Substitutions in a nanobody against a bacterial mRNA interferase

The target was a bacterial mRNA interferase: MLIPKRGDMYVADLGQGIGSEQANERPVVIIQNNKGNHYADTTIIVPITSQMKAQLPNHVIIHYGILTKYQGCVLTEQIRTISVLRLKKYIGRLSEKDIRRIEKALRISLDMDNKGLK

The starting nanobody was: QVQLQESGGGLVQPGGSLRLSCAASGTSIRLNVMGWYRQAPGKERELVASILSFFPPEYAESVEGRFTISRDNVKNTLYLQMNSLKPEDTAMYYCRDFDTGSWGQGTQVTVSS

Predicted starting complex, target first:
Amino acid sequence: MLIPKRGDMYVADLGQGIGSEQANERPVVIIQNNKGNHYADTTIIVPITSQMKAQLPNHVIIHYGILTKYQGCVLTEQIRTISVLRLKKYIGRLSEKDIRRIEKALRISLDMDNKGLK
Amino acid sequence: QVQLQESGGGLVQPGGSLRLSCAASGTSIRLNVMGWYRQAPGKERELVASILSFFPPEYAESVEGRFTISRDNVKNTLYLQMNSLKPEDTAMYYCRDFDTGSWGQGTQVTVSS
């Protein structure tokens, strides 16, 4: 069984979507903690798109590749649990700096610093 | 066994165009990092372009805007469209599959002045 690690990137098959949902085969970042990744049949991901998006605080631009020119936008608002069976191909690993940027963006997407519901 | 076979090289005048092909067998290239390298006489082999699905391709600064890397997943073939060719582009061109570490045998591109 494939055991992904937090910060890994994979091509994953996300299946059909509706509207603006990120769907089909695309790169994703593993954000689940590694104890969970080790013991569970599922993991937690955020998708990456190459489509230019408005610069929003819950989006993270990353660079990857041989010349570090691959550019992708991590959409933390589309956080999702998937089966590890959807992971098709390991394609690399993000730096700790980029992981921390994604963590900050996730807090924004999930309103984790809100002192109360409004 | 993984094999990569380049073709499409040849002699061309400055300003001309060529399209290189790299047919792969023994592996699917669809999700692999694939690339084109070139080696001019007396020089080190250098990366020209690379491609991975869902990301914009990468290009060496010397070819950006003139070369286009692409692939056809049905034919399992990698391409390099080379436009506005210059004498400096003269080299043996190699296909590489970064995931398997495989190289092709090379195809010669010669741009005559």
């Amino acid at each position: 069984m494939l055991i992904p690690k937090r910060g890994d990137m994979y091509v994953a098959d996300l299946g059909q979507g509706i509207g603006s949902e990120q769907a089909n085969e695309r790169p994703v970042v593993i954000i689940q903690n590694n104890k969970g990744n080790h013991y569970a049949d599922t993991t937690i991901i955020v998708p990456i798109t190459s489509q230019m998006k408005a610069q929003l605080p819950n989006h993270v631009i990353i660079h990857y590749g041989i010349l570090t020119k691959y550019q992708g936008c991590v959409l933390t608002e589309q956080i999702r649990t998937i089966s590890v069976l959807r992971l098709k191909k390991y394609i690399g690993r993000l730096s700790e700096k980029d992981i921390r940027r994604i963590e900050k963006a996730l807090r924004i997407s999930l309103d984790m610093d809100n002192k109360g519901l409004k | 066994q993984v094999q990569l076979q380049e073709s499409g090289g040849g002699l061309v005048q400055p300003g001309g165009s060529l399209r290189l092909s790299c047919a792969a067998s023994g592996t699917s290239i669809r999700l692999n990092v694939m690339g084109w390298y070139r080696q001019a006489p007396g020089k080190e082999r250098e990366l020209v372009a690379s491609i991975l699905s869902f990301f914009p391709p990468e290009y060496a600064e010397s070819v950006e805007g003139r070369f286009t890397i692409s692939r056809d997943n049905v034919k399992n073939t990698l391409y390099l469209q080379m436009n506005s060719l210059k004498p400096e582009d003269t080299a043996m061109y190699y296909c590489r599959d970064f995931d398997t570490g495989s190289w092709g045998q090379g195809t010669q591109v010669t741009v005559s002045s």

All structures and binding effects described here were computed, not measured.

Phe54→Asp in the nanobody's CDR2 left it a much weaker predicted binder than the starting design. The phenyl ring had rested against target Glu25, Arg26 and Pro27, and the mutant could not be placed reliably. Aspartate probably gave up that packing while bringing a negative charge near Glu25.

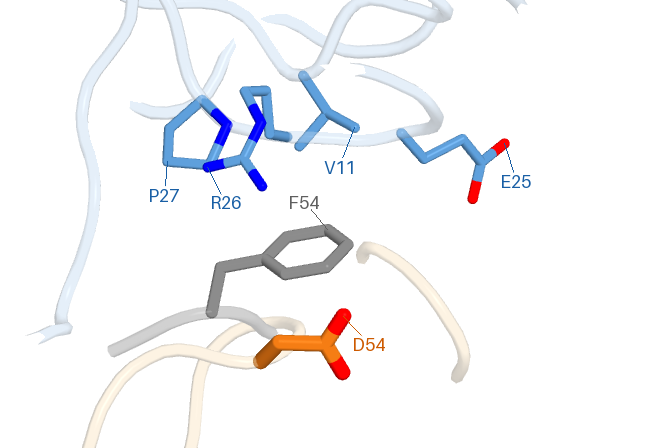
Phe54→Asp overlaid on the earlier pose, with the old side chain gray, the new one orange, and target Val11, Glu25, Arg26 and Pro27 blue. Dashes in these pictures mark polar contacts in a single prediction; the discussion ignores those that don't recur across predictions.

Evaluated Leu31→Pro/Ser50→Met/Phe54→Gly. This mutant was predicted to bind far more weakly than the current lead, still the starting design, and had no dependable pose. Binder Leu31 had packed against target Val11 and Lys89. Proline may have distorted CDR1 while glycine removed the Phe54 ring, but the three effects could not be separated.

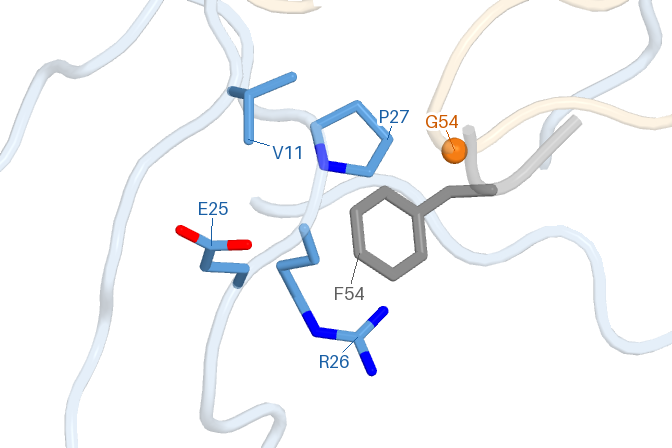
Phe54→Gly overlaid on the earlier pose, beside target Val11, Glu25, Arg26 and Pro27.

Arg30→His/Ser50→Met/Ile51→Phe likely disfavored complex formation severely, leaving no credible binding geometry. Binder Arg30 had formed a salt bridge with target Glu25, which a shorter, mostly neutral histidine would struggle to keep. Methionine may also have crowded target Ile66 and Tyr70, which the small serine had only grazed.

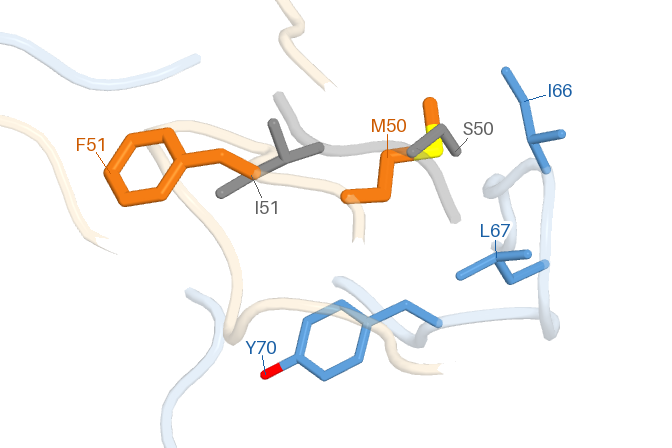
Ser50→Met/Ile51→Phe near target Ile66, Leu67 and Tyr70.

Val33→Leu/Ser53→Gln/Tyr59→Ile made the nanobody a stronger predicted binder. Leu33 packed against target Ile66 and Tyr70, which valine had scarcely reached. Gln53 newly brushed target Glu25, and Ile59 kept the backbone hydrogen bond to target Lys69. Leucine's longer hydrophobic reach was a plausible cause, though it was not tested alone. This mutant became the current lead.

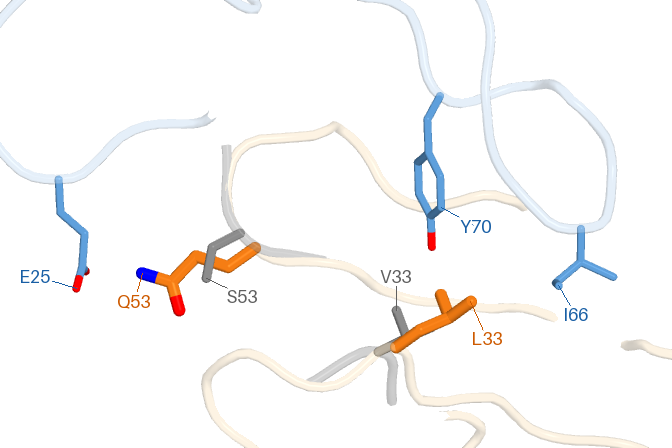
Val33→Leu/Ser53→Gln with target Glu25, Ile66 and Tyr70.

Evaluated Leu31→Trp/Phe55→Asn/Glu58→Tyr. Modelled binding was far weaker than for the current lead, with no trustworthy pose. Binder Glu58 had hydrogen-bonded to the backbone of the target loop from Ile66 to Lys69, an arrangement suited to a carboxylate and hard for tyrosine to copy. Asparagine probably also sacrificed the packing of Phe55 against target Pro27, Tyr70 and Gln71.

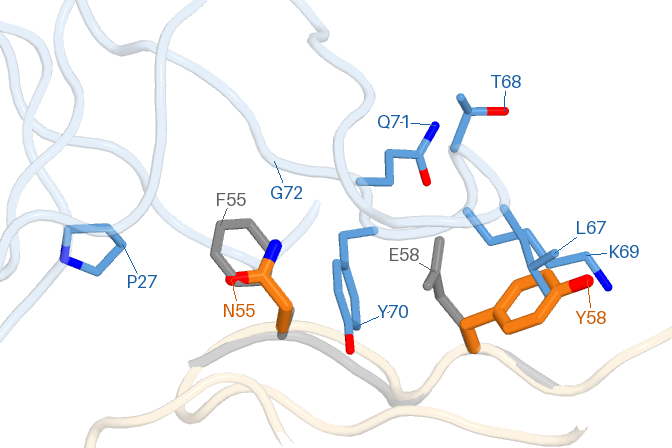
Phe55→Asn/Glu58→Tyr overlaid on the earlier pose, with target Pro27 and Leu67 through Gly72.

Leu52→Phe/Phe54→Leu/Phe55→Val likely worked strongly against complex formation, and the new contacts could not be assigned. Binder Leu52 had sat against target Tyr64, Tyr70 and Ile91, while both phenylalanines met target Pro27. All three positions stayed hydrophobic, suggesting that size and shape mattered too.

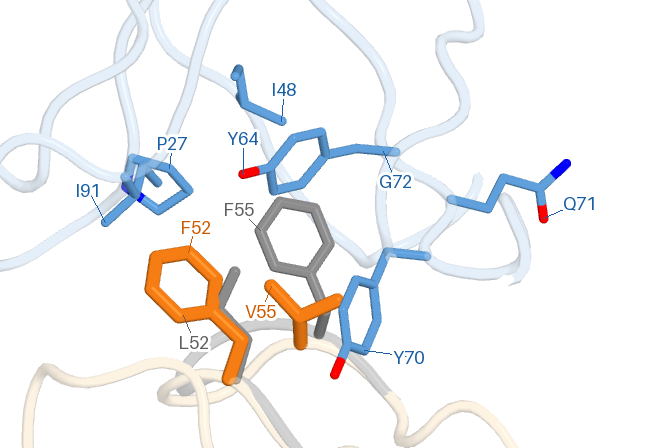
Leu52→Phe/Phe55→Val overlaid on the earlier pose, near target Pro27, Tyr64, Tyr70 and Ile91.

Ser50→Ile left the nanobody a far weaker predicted binder, without a reliable pose. In the current lead, this serine hydrogen-bonded to target Tyr70 through both backbone and side-chain interactions. Isoleucine has no hydroxyl, and its branched bulk probably did not fit.

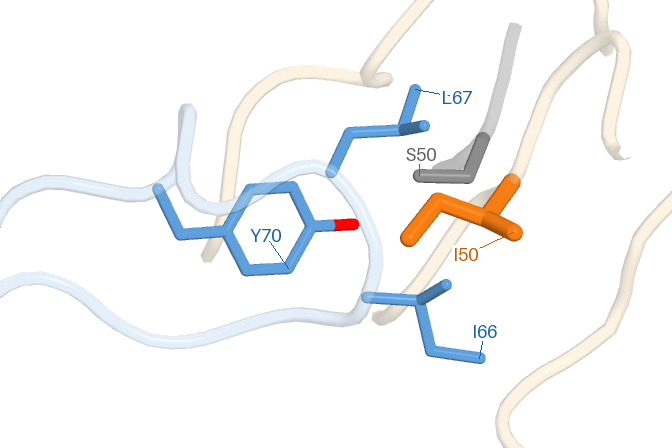
Binder Ser50→Ile beside target Ile66, Leu67 and Tyr70.

Evaluated Leu52→Met/Pro57→Ile/Asp99→Glu. This mutant was expected to bind much more weakly than the current lead, and its placement was uncertain. Binder Asp99 had formed a salt bridge with target Lys89, and glutamate kept the charge but altered the reach. Pro57 had little contact with target Tyr70, yet may have held CDR2 in shape, while flexible methionine may have packed less well than Leu52.

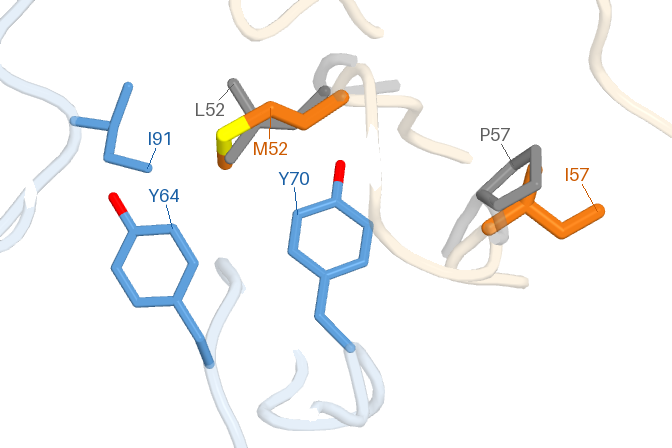
Leu52→Met/Pro57→Ile with target Tyr64, Tyr70 and Ile91.

Phe98→Tyr likely left complex formation about unaffected. Either ring at this CDR3 position lay against target Ile66, so the added hydroxyl seemed to be tolerated without contributing. The substitution was not carried forward.

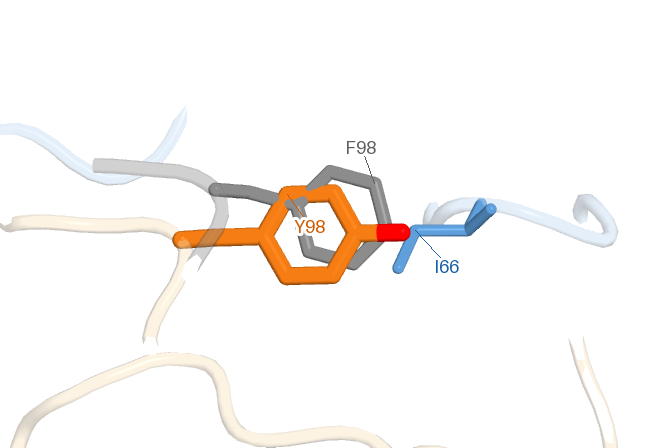
Phe98→Tyr next to target Ile66.

Ser28→Asn/Ile51→Phe/Phe98→His gave a stronger predicted binder and became the current lead. Position 28 still made no lasting contact, Phe51 kept the backbone hydrogen bond to target Tyr70, and His98 stayed against target Ile66. Elsewhere, binder Leu31 regained packing with target Val11, but contacts at the substituted positions did not explain the gain.

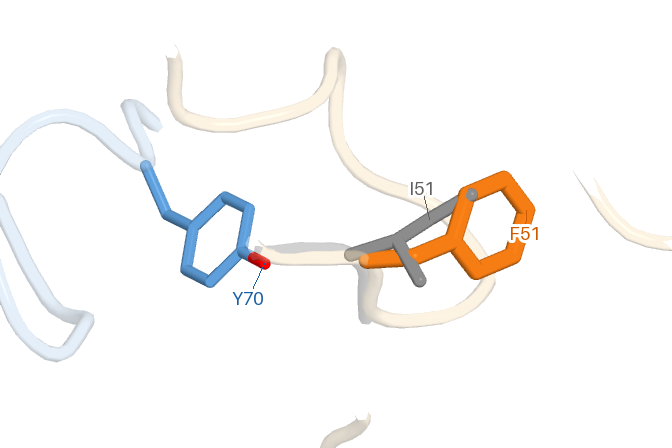
Ile51→Phe next to target Tyr70.

Evaluated Arg30→Asn/Asn32→Phe/Phe55→Tyr. Computed binding fell far below that of the current lead, and no convincing complex emerged. The CDR1 substitutions removed the charge that had paired with target Glu25 and the asparagine that had hydrogen-bonded to target Lys89. The new hydroxyl at position 55 may also have fitted poorly near target Pro27, Tyr70 and Gln71.

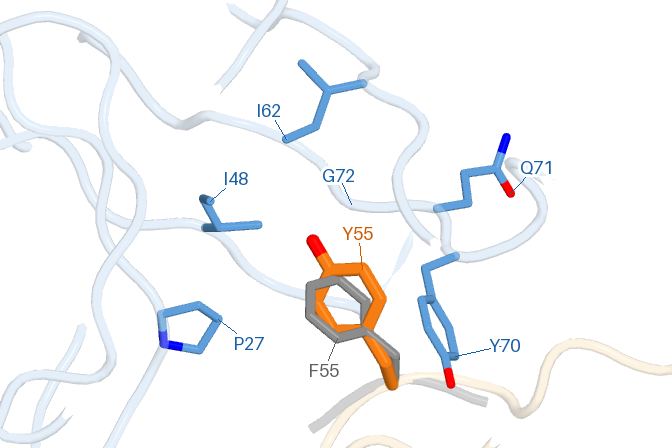
Phe55→Tyr overlaid on the earlier pose, among target Pro27, Ile48, Ile62, Tyr70 and Gln71.

Ser50→Asn/Phe55→Trp/Glu58→Gln likely disfavored complex formation by a wide margin, with the pose left unresolved. Two binder side chains that had contacted target Tyr70 grew larger, possibly crowding it. Glutamine retained the length of Glu58 but lacked the charge that probably strengthened its hydrogen bonds to the target loop.

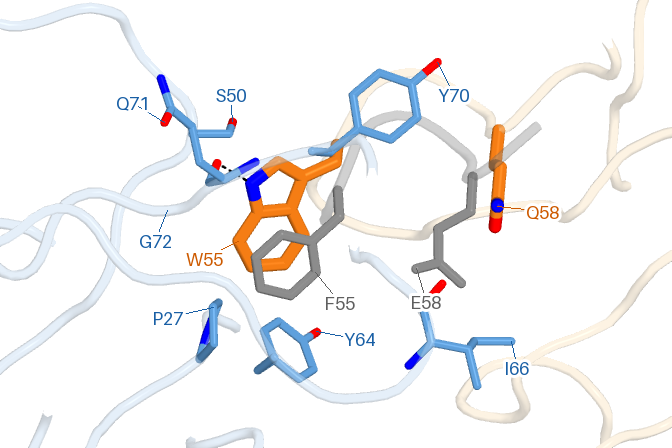
Phe55→Trp/Glu58→Gln with target Pro27, Tyr64, Ile66, Tyr70 and Gln71.

Pro56→Arg left the nanobody a stronger predicted binder and was kept in the current lead. Proline had lightly touched the target's Ser50 and Tyr70, and arginine only skimmed Tyr70. No salt bridge appeared, and the contacts did not account for the improvement.

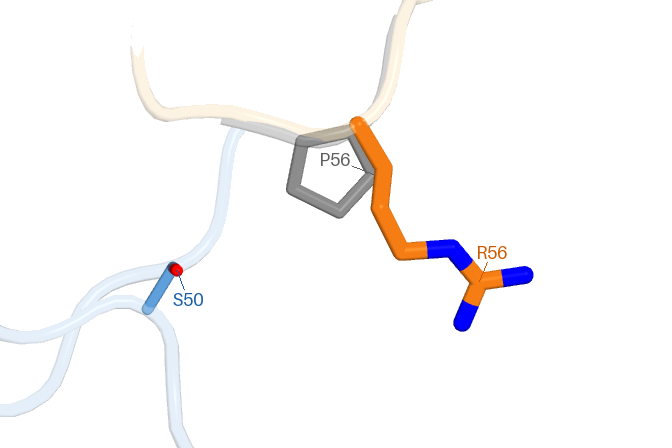
Pro56→Arg near the target's Ser50.

Evaluated Leu33→Val/Ser50→Asn/Phe54→Tyr. This mutant was predicted to bind far more weakly than the current lead and could not be positioned with confidence. Valine presumably surrendered the packing against target Ile66 and Tyr70, and asparagine may have disrupted the serine's hydrogen bonds to Tyr70. Tyrosine added a polar group to a ring that had lain against target Val11 and Glu25 through Pro27.

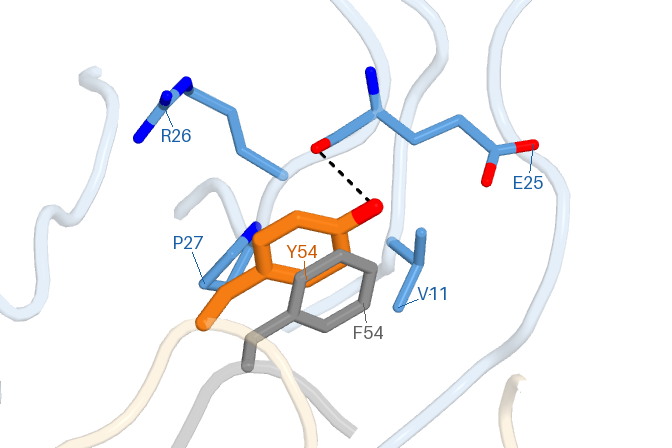
Phe54→Tyr with target Val11, Glu25, Arg26 and Pro27.

Leu52→Tyr likely disfavored complex formation. Tyrosine kept leucine's packing against target Tyr64 and Tyr70 and its backbone hydrogen bond to Tyr70, and also reached target Ile91. However, binder Ser50 lost its own backbone hydrogen bond to Tyr70. The larger ring may have shifted CDR2, costing more than the added packing returned.

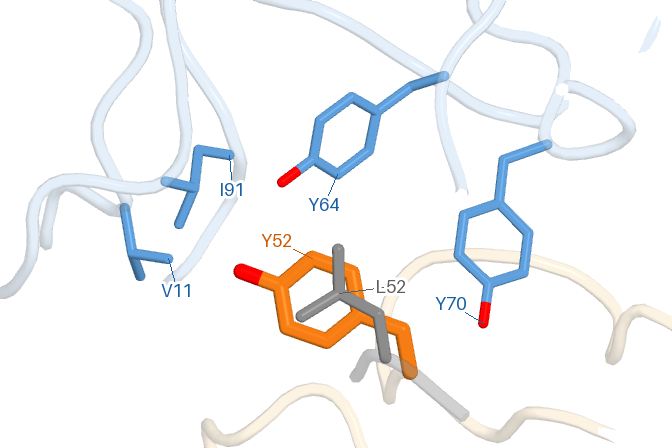
Leu52→Tyr among target Val11, Tyr64, Tyr70 and Ile91.

Asn28→Asp/Phe51→Ile/Leu52→Asp left a much weaker predicted binder with no dependable pose. Position 28 had lacked steady contacts, and both residues at position 51 had supported the backbone hydrogen bond to target Tyr70. The likeliest cost, though not isolated, was placing a charge where Leu52 had packed against target Tyr64 and Tyr70.

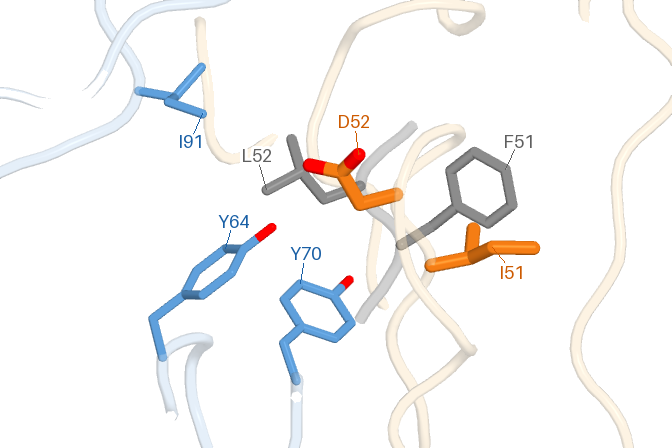
Phe51→Ile/Leu52→Asp with target Tyr64, Tyr70 and Ile91.

The best design overall carried Ser28→Asn/Val33→Leu/Ile51→Phe/Ser53→Gln/Pro56→Arg/Tyr59→Ile/Phe98→His. It was predicted to bind far better than the starting nanobody, with moderate confidence in the modelled interface.

Its sequence was: QVQLQESGGGLVQPGGSLRLSCAASGTNIRLNLMGWYRQAPGKERELVASFLQFFRPEIAESVEGRFTISRDNVKNTLYLQMNSLKPEDTAMYYCRDHDTGSWGQGTQVTVSS

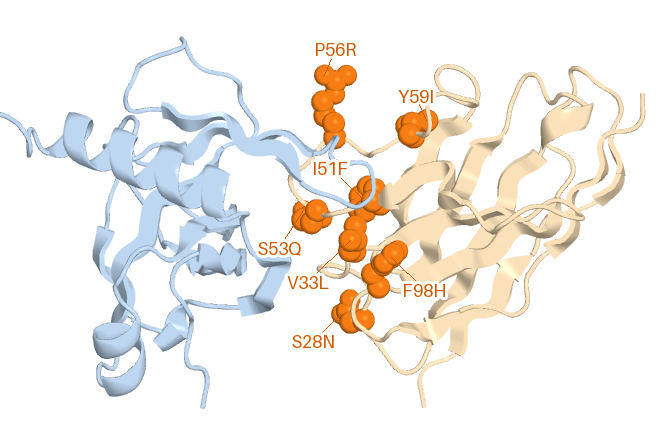
The final complex, with the target pale blue, the binder pale orange and side chains that differ from the start as orange spheres.

The predictions favored a binder whose CDR2 fitted closely around target Tyr70 and the loop before it. That meant a small hydrogen-bonding serine at binder position 50, leucine at 52, phenylalanines at 54 and 55 against target Pro27, and glutamate at 58 facing the loop backbone. Single substitutions supported the choices at 50, 52 and 54, while those at 55 and 58 rested on contacts and combined mutants.

Around this core, the favored design covered target Ile66 with Leu33, framework Leu47 and a ring at position 98. It paired binder Arg30 with target Glu25, and binder Asn32 and Asp99 with target Lys89. Room for change lay at positions with little contact (28, 53 and 56, where arginine helped on its own), at those making backbone hydrogen bonds (51 and 59), and in the choice of ring at 98. The predictions argued against added bulk at 50 or 52 and aspartate at 52 or 54, and every mutant that replaced Phe54, Phe55 or Glu58 fared far worse.